The target was a bacterial MbtH-like protein.

Target sequence: MPSEEKPETIYRVVRNHEEQYSIWFTDRELPPGWDEAGRSGTKDECLAYIEEVWTDMRPLSLRKRMDEAS

Starting antibody Fv, numbered sequentially along each chain: VH: QVQLVESGGGVVRPGRSLRLSCAASGFTLKKKQMNWVRQAPGKGLEWVAYIESDGGIKYYRDSVKGRFTISRDDSKNTLYLQMNSLRTEDTAVYYCARLTFKAMLPLLITVVFDVWGLGTTVTVSS VL: DIVMTQSPLSLSVTPGEPASISCRSSQSVVDNDGNNLLDWYLQKPGHSPQLLIYLGSYRDSGVPDRFSGSGSGTEYTLKISRVEAEDVGVYYCMQVKQIPFTFGQGTKLEIK

Folding the sequences together gives this model.
């Protein structure tokens, strides 16, 4: 017989203006400087999405400075 | 089961080339950020190279830049390290490693090496 | 490059006794969002490294609770409250704040 598991909490993927990602509560106001990234799910589902979209972890402002210097 | 297996190590003279392979099983390499980490005999761990999930962005430690090339073939589920102009200081066990995200609320997030290969030995000696 | 410095480089511990390993970075490994971008790994003899601690203080799944991490900024500590024989190996801290990712030199833990 399969055992029941507790439902995992649902979170939202959020992104800041530096194109850095994190997860946030679905039932709290977004923290300043963070916007929804358009995906919700369990923690694992949110992290799987982040892995797909956040491929360069350097902050956007740093990336721009390094590209200009090269 | 999730596994990474390196191959292609060997004994070569300085100035020669080797190509390391890292075969992934139990997961799809596609969409994963992958790395090479090495360990010289009796020494600590040293990060070598990074390749992003789509292969566009690559980073190298300074001492290998211009000599080593990280690449991936997602259709073969395999990561590569082309090592040219080998030097004696490149002697090490080479690991491939999978980078993945870890998070804790509120807003805490990082990356870790969650899966490591078995290692392949490269010896560069005259 | 961020230089990671571990202390001690070796320690020998009687089973059941505590152990403490420190890791200092040459600059802060906390990002502008407050993340402690510091991991701890264990390499058991003859094995590949394995993750123990991430974000400076959070245990990976399956890591016993006798392992704890603490610290912030440039100073981090890994503690083992009661050392067991299976804990032998080399412990590494690693920063992921910036490329190149860098490890400490390692701390070899042995049973006395």
């Amino acid at each position: 017989m399969p055992s029941e598991e507790k439902p995992e909490t649902i979170y939202r993927v959020v992104r800041n203006h530096e194109e850095q990602y994190s997860i946030w509560f679905t039932d709290r106001e977004l923290p300043p400087g963070w916007d929804e990234a358009g995906r919700s799910g369990t923690k694992d589902e949110c992290l799987a999405y982040i892995e797909e979209v956040w491929t360069d972890m350097r902050p956007l402002s740093l990336r721009k400075r390094m590209d200009e210097a090269s | 089961q999730v596994q990474l297996v390196e191959s292609g190590g060997g004994v070569v003279r300085p100035g020669r080339s080797l190509r390391l392979s890292c075969a992934a099983s139990g997961f799809t390499l596609k969409k994963k950020q992958m790395n090479w980490v090495r360990q010289a005999p009796g020494k600590g761990l040293e990060w070598v190279a990074y390749i992003e999930s789509d292969g566009g962005i690559k980073y190298y430690r300074d001492s290998v830049k211009g000599r080593f090339t990280i690449s991936r073939d997602d259709s073969k589920n395999t990561l590569y390290l082309q090592m040219n102009s080998l030097r004696t200081e490149d002697t090490a066990v080479y690991y491939c490693a999978r980078l993945t995200f870890k998070a804790m609320l509120p807003l805490l997030i990082t990356v870790v090496f969650d899966v490591w290969g078995l290692g392949t030995t490269v010896t560069v000696s005259s | 490059d961020i230089v990671m410095t571990q202390s001690p480089l070796s320690l020998s511990v009687t089973p059941g006794e505590p152990a403490s390993i420190s890791c200092r970075s040459s600059q802060s490994v906390v990002d502008n969002d407050g993340n402690n971008l510091l991991d701890w790994y264990l390499q058991k003899p003859g094995h590949s490294p394995q993750l123990l601690i991430y974000l400076g203080s959070y245990r990976d799944s399956g890591v016993p609770d006798r392992f704890s991490g603490s610290g912030s900024g440039t100073e981090y500590t890994l503690k083992i409250s009661r050392v067991e024989a299976e804990d032998v190996g080399v412990y590494y801290c690693m920063q992921v704040k910036q490329i190149p990712f860098t490890f400490g030199q390692g701390t070899k833990l042995e049973i006395k």

All structures and binding effects described here were predicted by computation, and none was measured in a laboratory.

## Mutant 1: heavy-chain Ile57 and Leu108

Proline in place of heavy-chain Ile57, with phenylalanine in place of heavy-chain Leu108, was disfavored by the calculation. In the parent sequence, Ile57 in CDR-H2 rested against target Asp56, while Leu108 in CDR-H3 only grazed target Ser22. The mutant gave no reliable model of the complex, and neither mutation could be blamed alone.

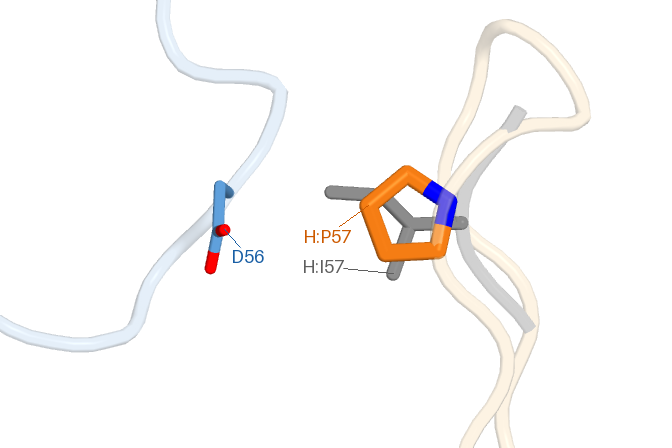
Proline (orange) in place of heavy-chain Ile57 (gray), with target Asp56 in blue. Dashes in these pictures mark polar contacts in a single prediction; the discussion ignores those that don't recur across predictions.

## Mutant 2: heavy-chain Tyr50 and Phe101

Histidine in place of heavy-chain Tyr50 and serine in place of heavy-chain Phe101 gave a predicted loss. Tyr50 in CDR-H2 had hydrogen-bonded to the backbone of target Thr55, and Phe101 in CDR-H3 had nestled among target Ile50, Glu51, Trp54 and Met57. The new contacts were uncertain, although serine probably could not replace the ring's broad nonpolar surface.

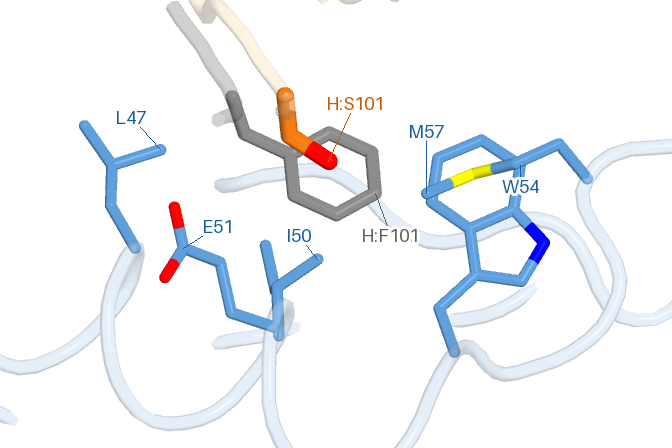
Serine in place of heavy-chain Phe101, with target Leu47, Ile50, Glu51, Trp54 and Met57.

## Mutant 3: heavy-chain Val111

Lysine in place of heavy-chain Val111 underperformed in silico. This CDR-H3 valine had lain against target Met57. The mutant could not be placed with confidence, but a long, charged side chain plausibly suited the nonpolar methionine less well.

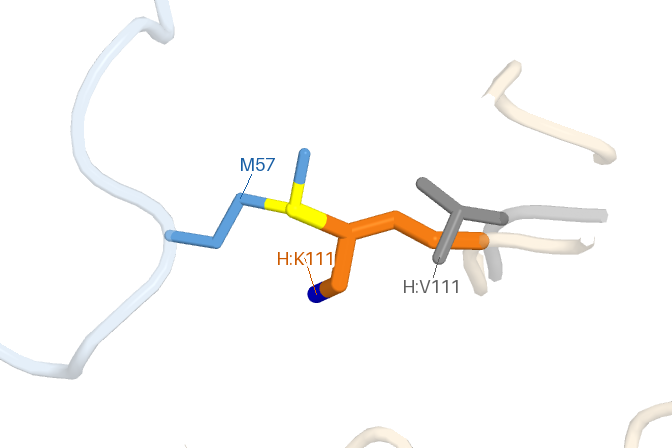
Lysine in place of heavy-chain Val111, with target Met57.

## Mutant 4: heavy-chain Ile57 and Met104

The calculation disfavored lysine in place of heavy-chain Ile57 combined with tryptophan in place of heavy-chain Met104. Ile57 had contacted target Asp56, and Met104 in CDR-H3 had brushed target Lys43. Lysine beside an aspartate might have formed a salt bridge, but there was no dependable structure to show one or to explain the loss.

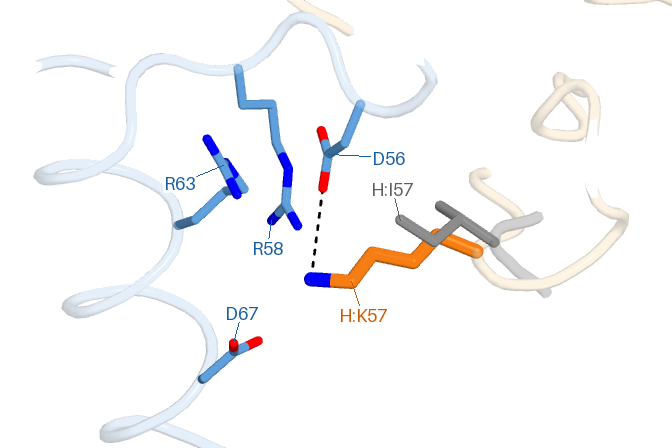
Lysine in place of heavy-chain Ile57, with target Asp56, Arg58, Arg63 and Asp67.

## Mutant 5: heavy-chain Lys31 and Ile109

Asparagine in place of heavy-chain Lys31 and serine in place of heavy-chain Ile109 produced a large predicted loss. Lys31 in CDR-H1 had formed a salt bridge with target Glu52, and Ile109 in CDR-H3 had sat against target Ser22, Ile50 and Trp54. The mutant's binding mode was unresolved. Removing the charge, the hydrophobic bulk or both could have been responsible.

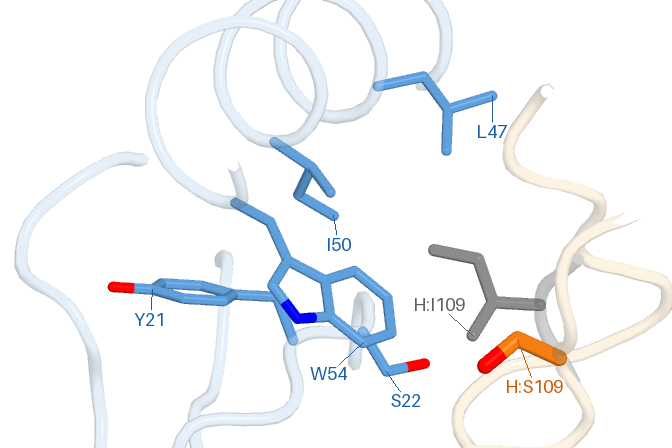
Serine in place of heavy-chain Ile109, with target residues including Ser22, Ile50 and Trp54.

## Mutant 6: heavy-chain Glu52 and Leu108

With threonine in place of heavy-chain Glu52 and tyrosine in place of heavy-chain Leu108, the antibody underperformed in silico. The CDR-H2 glutamate had packed against and hydrogen-bonded to target Thr55, whereas Leu108 hardly met target Ser22. Threonine may have been too short or tyrosine too bulky, but no trustworthy model emerged to support either reading.

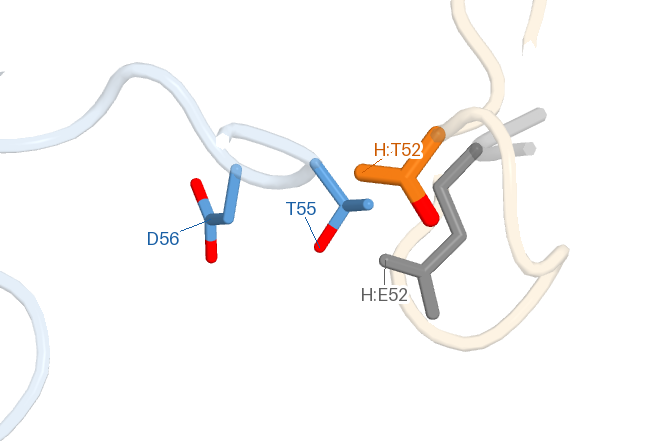
Threonine in place of heavy-chain Glu52, with target Thr55 and Asp56.

## Mutant 7: heavy-chain Ser53

Tyrosine in place of heavy-chain Ser53 was disfavored by the calculation. The serine, in CDR-H2, had made only glancing contact with target Glu51 and Thr55. The mutant's placement was uncertain, so a lack of room for the aromatic ring remained only a possible explanation.

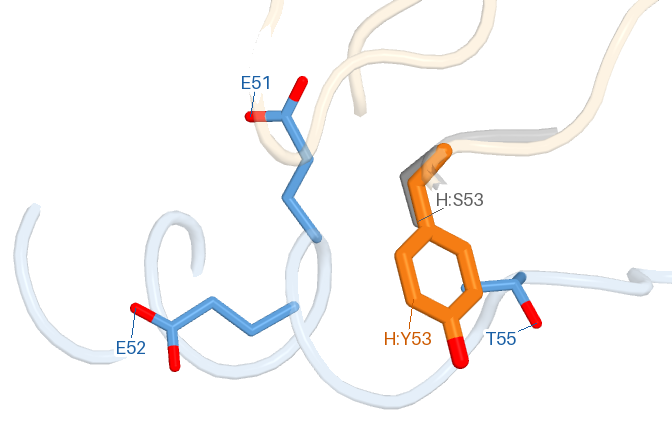
Tyrosine in place of heavy-chain Ser53, overlaid on the pose of the parent sequence, with target Glu51, Glu52 and Thr55.

## Mutant 8: heavy-chain Phe101

Isoleucine in place of heavy-chain Phe101 led to a predicted loss. No reliable complex showed how it met target Ile50, Glu51, Trp54 and Met57, the ring's former partners. Since isoleucine is also hydrophobic, this single mutation suggested that the size or flat shape of phenylalanine mattered, consistent with mutant 2.

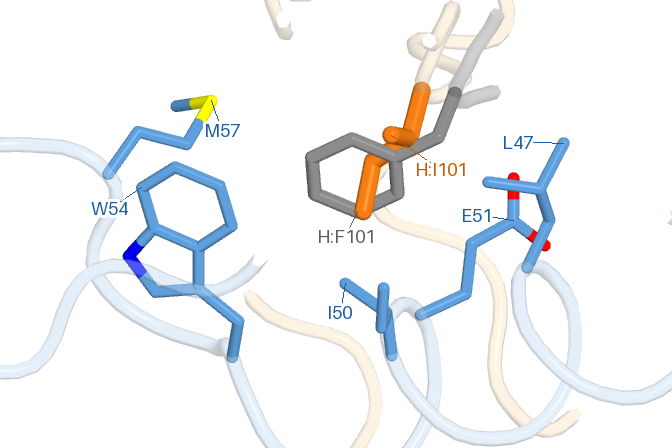
Isoleucine in place of heavy-chain Phe101, with target Leu47, Ile50, Glu51, Trp54 and Met57.

## Mutant 9: light-chain Asp33

Asparagine in place of light-chain Asp33 brought a large predicted gain, and this mutant became the parent sequence. The CDR-L1 residue kept its contact with target Trp34 and added hydrogen bonds to target Asn16 and Gln20, both in strands. Neighboring light-chain Asn32 also gained a hydrogen bond to Gln20.

Asparagine is about the size of aspartate but is neutral and can donate hydrogen bonds, which probably suited these target amides. The gain came even though heavy-chain Tyr50 and Glu52 lost their hydrogen bonds to target Thr55.

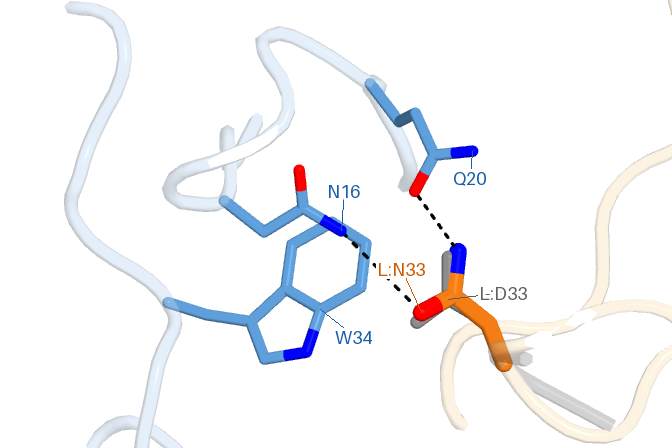
Asparagine in place of light-chain Asp33, with target Asn16, Gln20 and Trp34.

## Mutant 10: heavy-chain Thr100

Asparagine in place of heavy-chain Thr100 underperformed the new parent sequence in silico. The CDR-H3 threonine had hydrogen-bonded to Glu51 on the target's helix, which asparagine scarcely touched. Heavy-chain Glu52 recovered its hydrogen bond to target Thr55, but that apparently did not compensate.

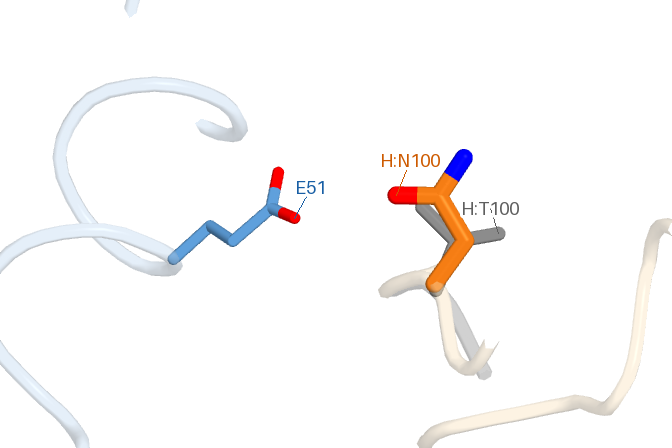
Asparagine in place of heavy-chain Thr100, with target Glu51.

## Mutant 11: heavy-chain Tyr50 and Met104

Threonine in place of heavy-chain Tyr50, together with proline in place of heavy-chain Met104, was favored by the calculation, and both mutations were carried forward. Tyr50 had by then only skimmed target Thr55, and Thr50 made no lasting contact. Pro104 formed a backbone hydrogen bond to target Lys43, which methionine had merely brushed.

Nearby, heavy-chain Pro106 gained packing against target Tyr11 and Phe25, while heavy-chain Leu105 lost its packing against target Tyr11, Ile23 and Trp24. Heavy-chain Glu52 also settled against target Thr55. Proline restricts the backbone and may have reshaped CDR-H3, though neither mutation was tested alone.

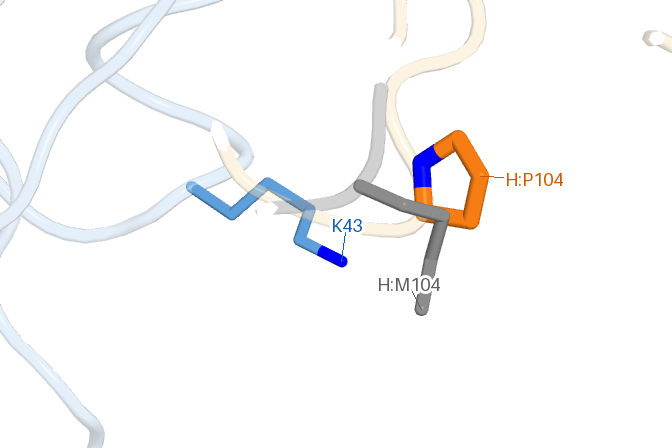
Proline in place of heavy-chain Met104, with target Lys43.

## Mutant 12: heavy-chain Pro106

Aspartate in place of heavy-chain Pro106 was strongly disfavored by the calculation. The CDR-H3 proline had lain against target Tyr11, Trp24 and Phe25, and aspartate kept only faint contact with Trp24 and Phe25. A carboxylate is costly to remove from water and was probably a poor partner for this aromatic patch.

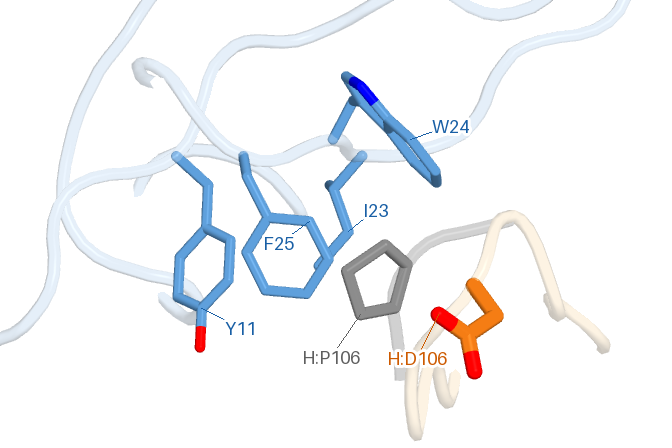
Aspartate in place of heavy-chain Pro106, with target Tyr11, Ile23, Trp24 and Phe25.

## Mutant 13: heavy-chain Ala103

Valine in place of heavy-chain Ala103 resulted in a predicted loss. Like alanine, it packed against target Ile23 and Leu47 and kept the hydrogen bond between the CDR-H3 backbone and target Lys43. It also added packing against Lys43, while heavy-chain Pro106 reached target Ile23. The contacts therefore did not explain the result.

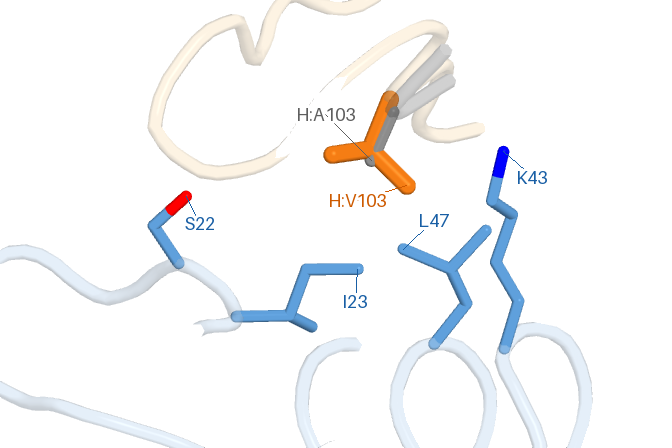
Valine in place of heavy-chain Ala103, with target Ser22, Ile23, Lys43 and Leu47.

## Mutant 14: heavy-chain Pro106 and light-chain Asn32

Isoleucine in place of heavy-chain Pro106, with glutamine in place of light-chain Asn32, was roughly neutral in silico, and neither was kept. Isoleucine preserved the contacts with target Tyr11, Trp24 and Phe25 and added Ile23. In CDR-L1, glutamine lost the hydrogen bond to target Gln20 and only grazed target Glu18, Gln20 and Pro59. The effects may have canceled, or both may have been small.

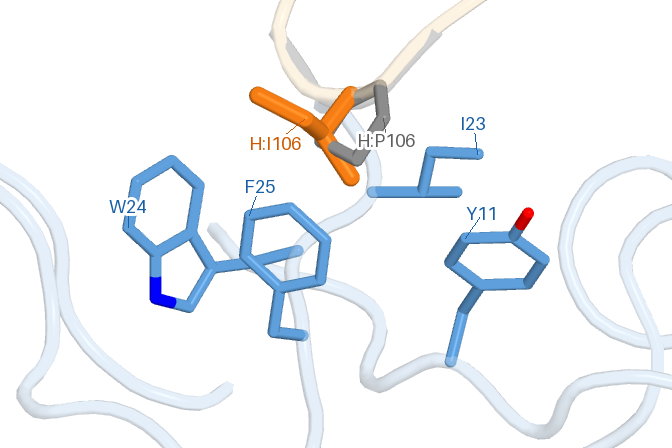
Isoleucine in place of heavy-chain Pro106, with target Tyr11, Ile23, Trp24 and Phe25.

## Mutant 15: heavy-chain Ser53 and Leu108

Alanine in place of heavy-chain Ser53 and valine in place of heavy-chain Leu108 left the prediction essentially unchanged, so the parent sequence stood. Like their predecessors, alanine lightly touched target Glu51 and Thr55, and valine skimmed target Ser22. Heavy-chain Ile109 lost its packing against target Ile50. Both peripheral positions appeared to tolerate smaller side chains.

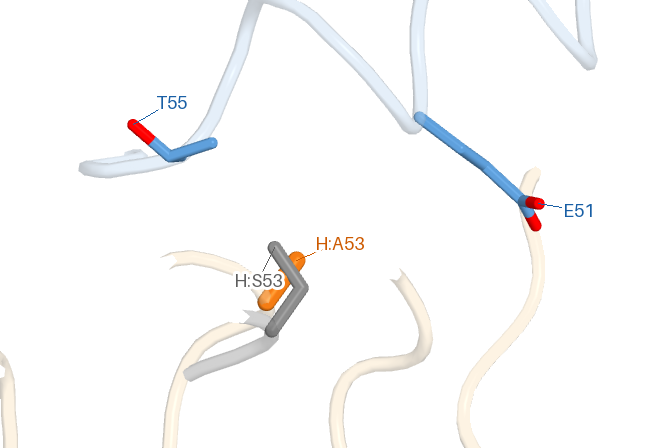
Alanine in place of heavy-chain Ser53, with target Glu51 and Thr55.

## Mutant 16: heavy-chain Gln33 and Leu105

With arginine in place of heavy-chain Gln33 and glycine in place of heavy-chain Leu105, the mutant outperformed the parent sequence in silico, and both mutations were kept. The CDR-H1 glutamine had hardly reached target Met57. Arginine packed against it, formed a salt bridge with target Glu51 and hydrogen-bonded to the backbone of target Trp54. In CDR-H3, Leu105 had no longer held a steady contact, and glycine just brushed target Ile23 and Lys43.

Target Glu51 also gained a hydrogen bond from the backbone of heavy-chain Phe101 and lost its salt bridge with heavy-chain Lys32. Heavy-chain Glu52 stopped packing against target Thr55. Arginine's reach and positive charge offered a plausible explanation for the gain, but glycine's share could not be separated.

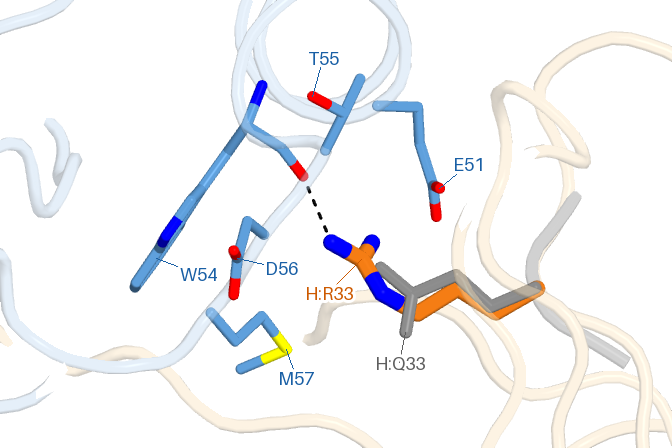
Arginine in place of heavy-chain Gln33, with target Glu51, Trp54, Thr55, Asp56 and Met57.

## The final sequence and the target's preferences

Mutant 16 was the best design overall: VH: QVQLVESGGGVVRPGRSLRLSCAASGFTLKKKRMNWVRQAPGKGLEWVATIESDGGIKYYRDSVKGRFTISRDDSKNTLYLQMNSLRTEDTAVYYCARLTFKAPGPLLITVVFDVWGLGTTVTVSS VL: DIVMTQSPLSLSVTPGEPASISCRSSQSVVDNNGNNLLDWYLQKPGHSPQLLIYLGSYRDSGVPDRFSGSGSGTEYTLKISRVEAEDVGVYYCMQVKQIPFTFGQGTKLEIK

It carried light-chain Asn33 and heavy-chain Arg33, Thr50, Pro104 and Gly105. It far outperformed the starting antibody in silico, and its interface was modeled with confidence.

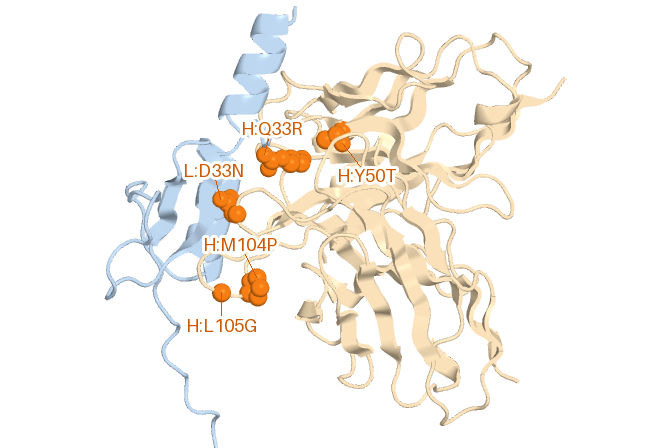
The whole final complex, with the target in pale blue, the antibody in pale orange and the side chains that differ from the start as orange spheres.

The predictions favored a largely nonpolar heavy-chain CDR-H3. Aromatic Phe101 and aliphatic Ile109 and Val111 together covered target Ile50, Trp54 and Met57. A small alanine suited position 103, and proline, or possibly isoleucine, suited position 106 against target Tyr11, Trp24 and Phe25. Heavy-chain Leu107, never varied, lay against target Trp24, Pro31 and Trp34. The loop's backbone hydrogen-bonded to target Lys43 at positions 103 and 104, and to target Ser22 and Ile23 at position 107.

Around this core, the calculation favored well-matched polar groups: a neutral amide at light-chain position 33 for target Asn16 and Gln20, and heavy-chain Thr100 and probably Arg33 for target Glu51. It disfavored charge at heavy-chain positions 106 and 111, extra bulk at 53 and 103, and loss of the hydroxyl at 100 or the aromatic ring at 101.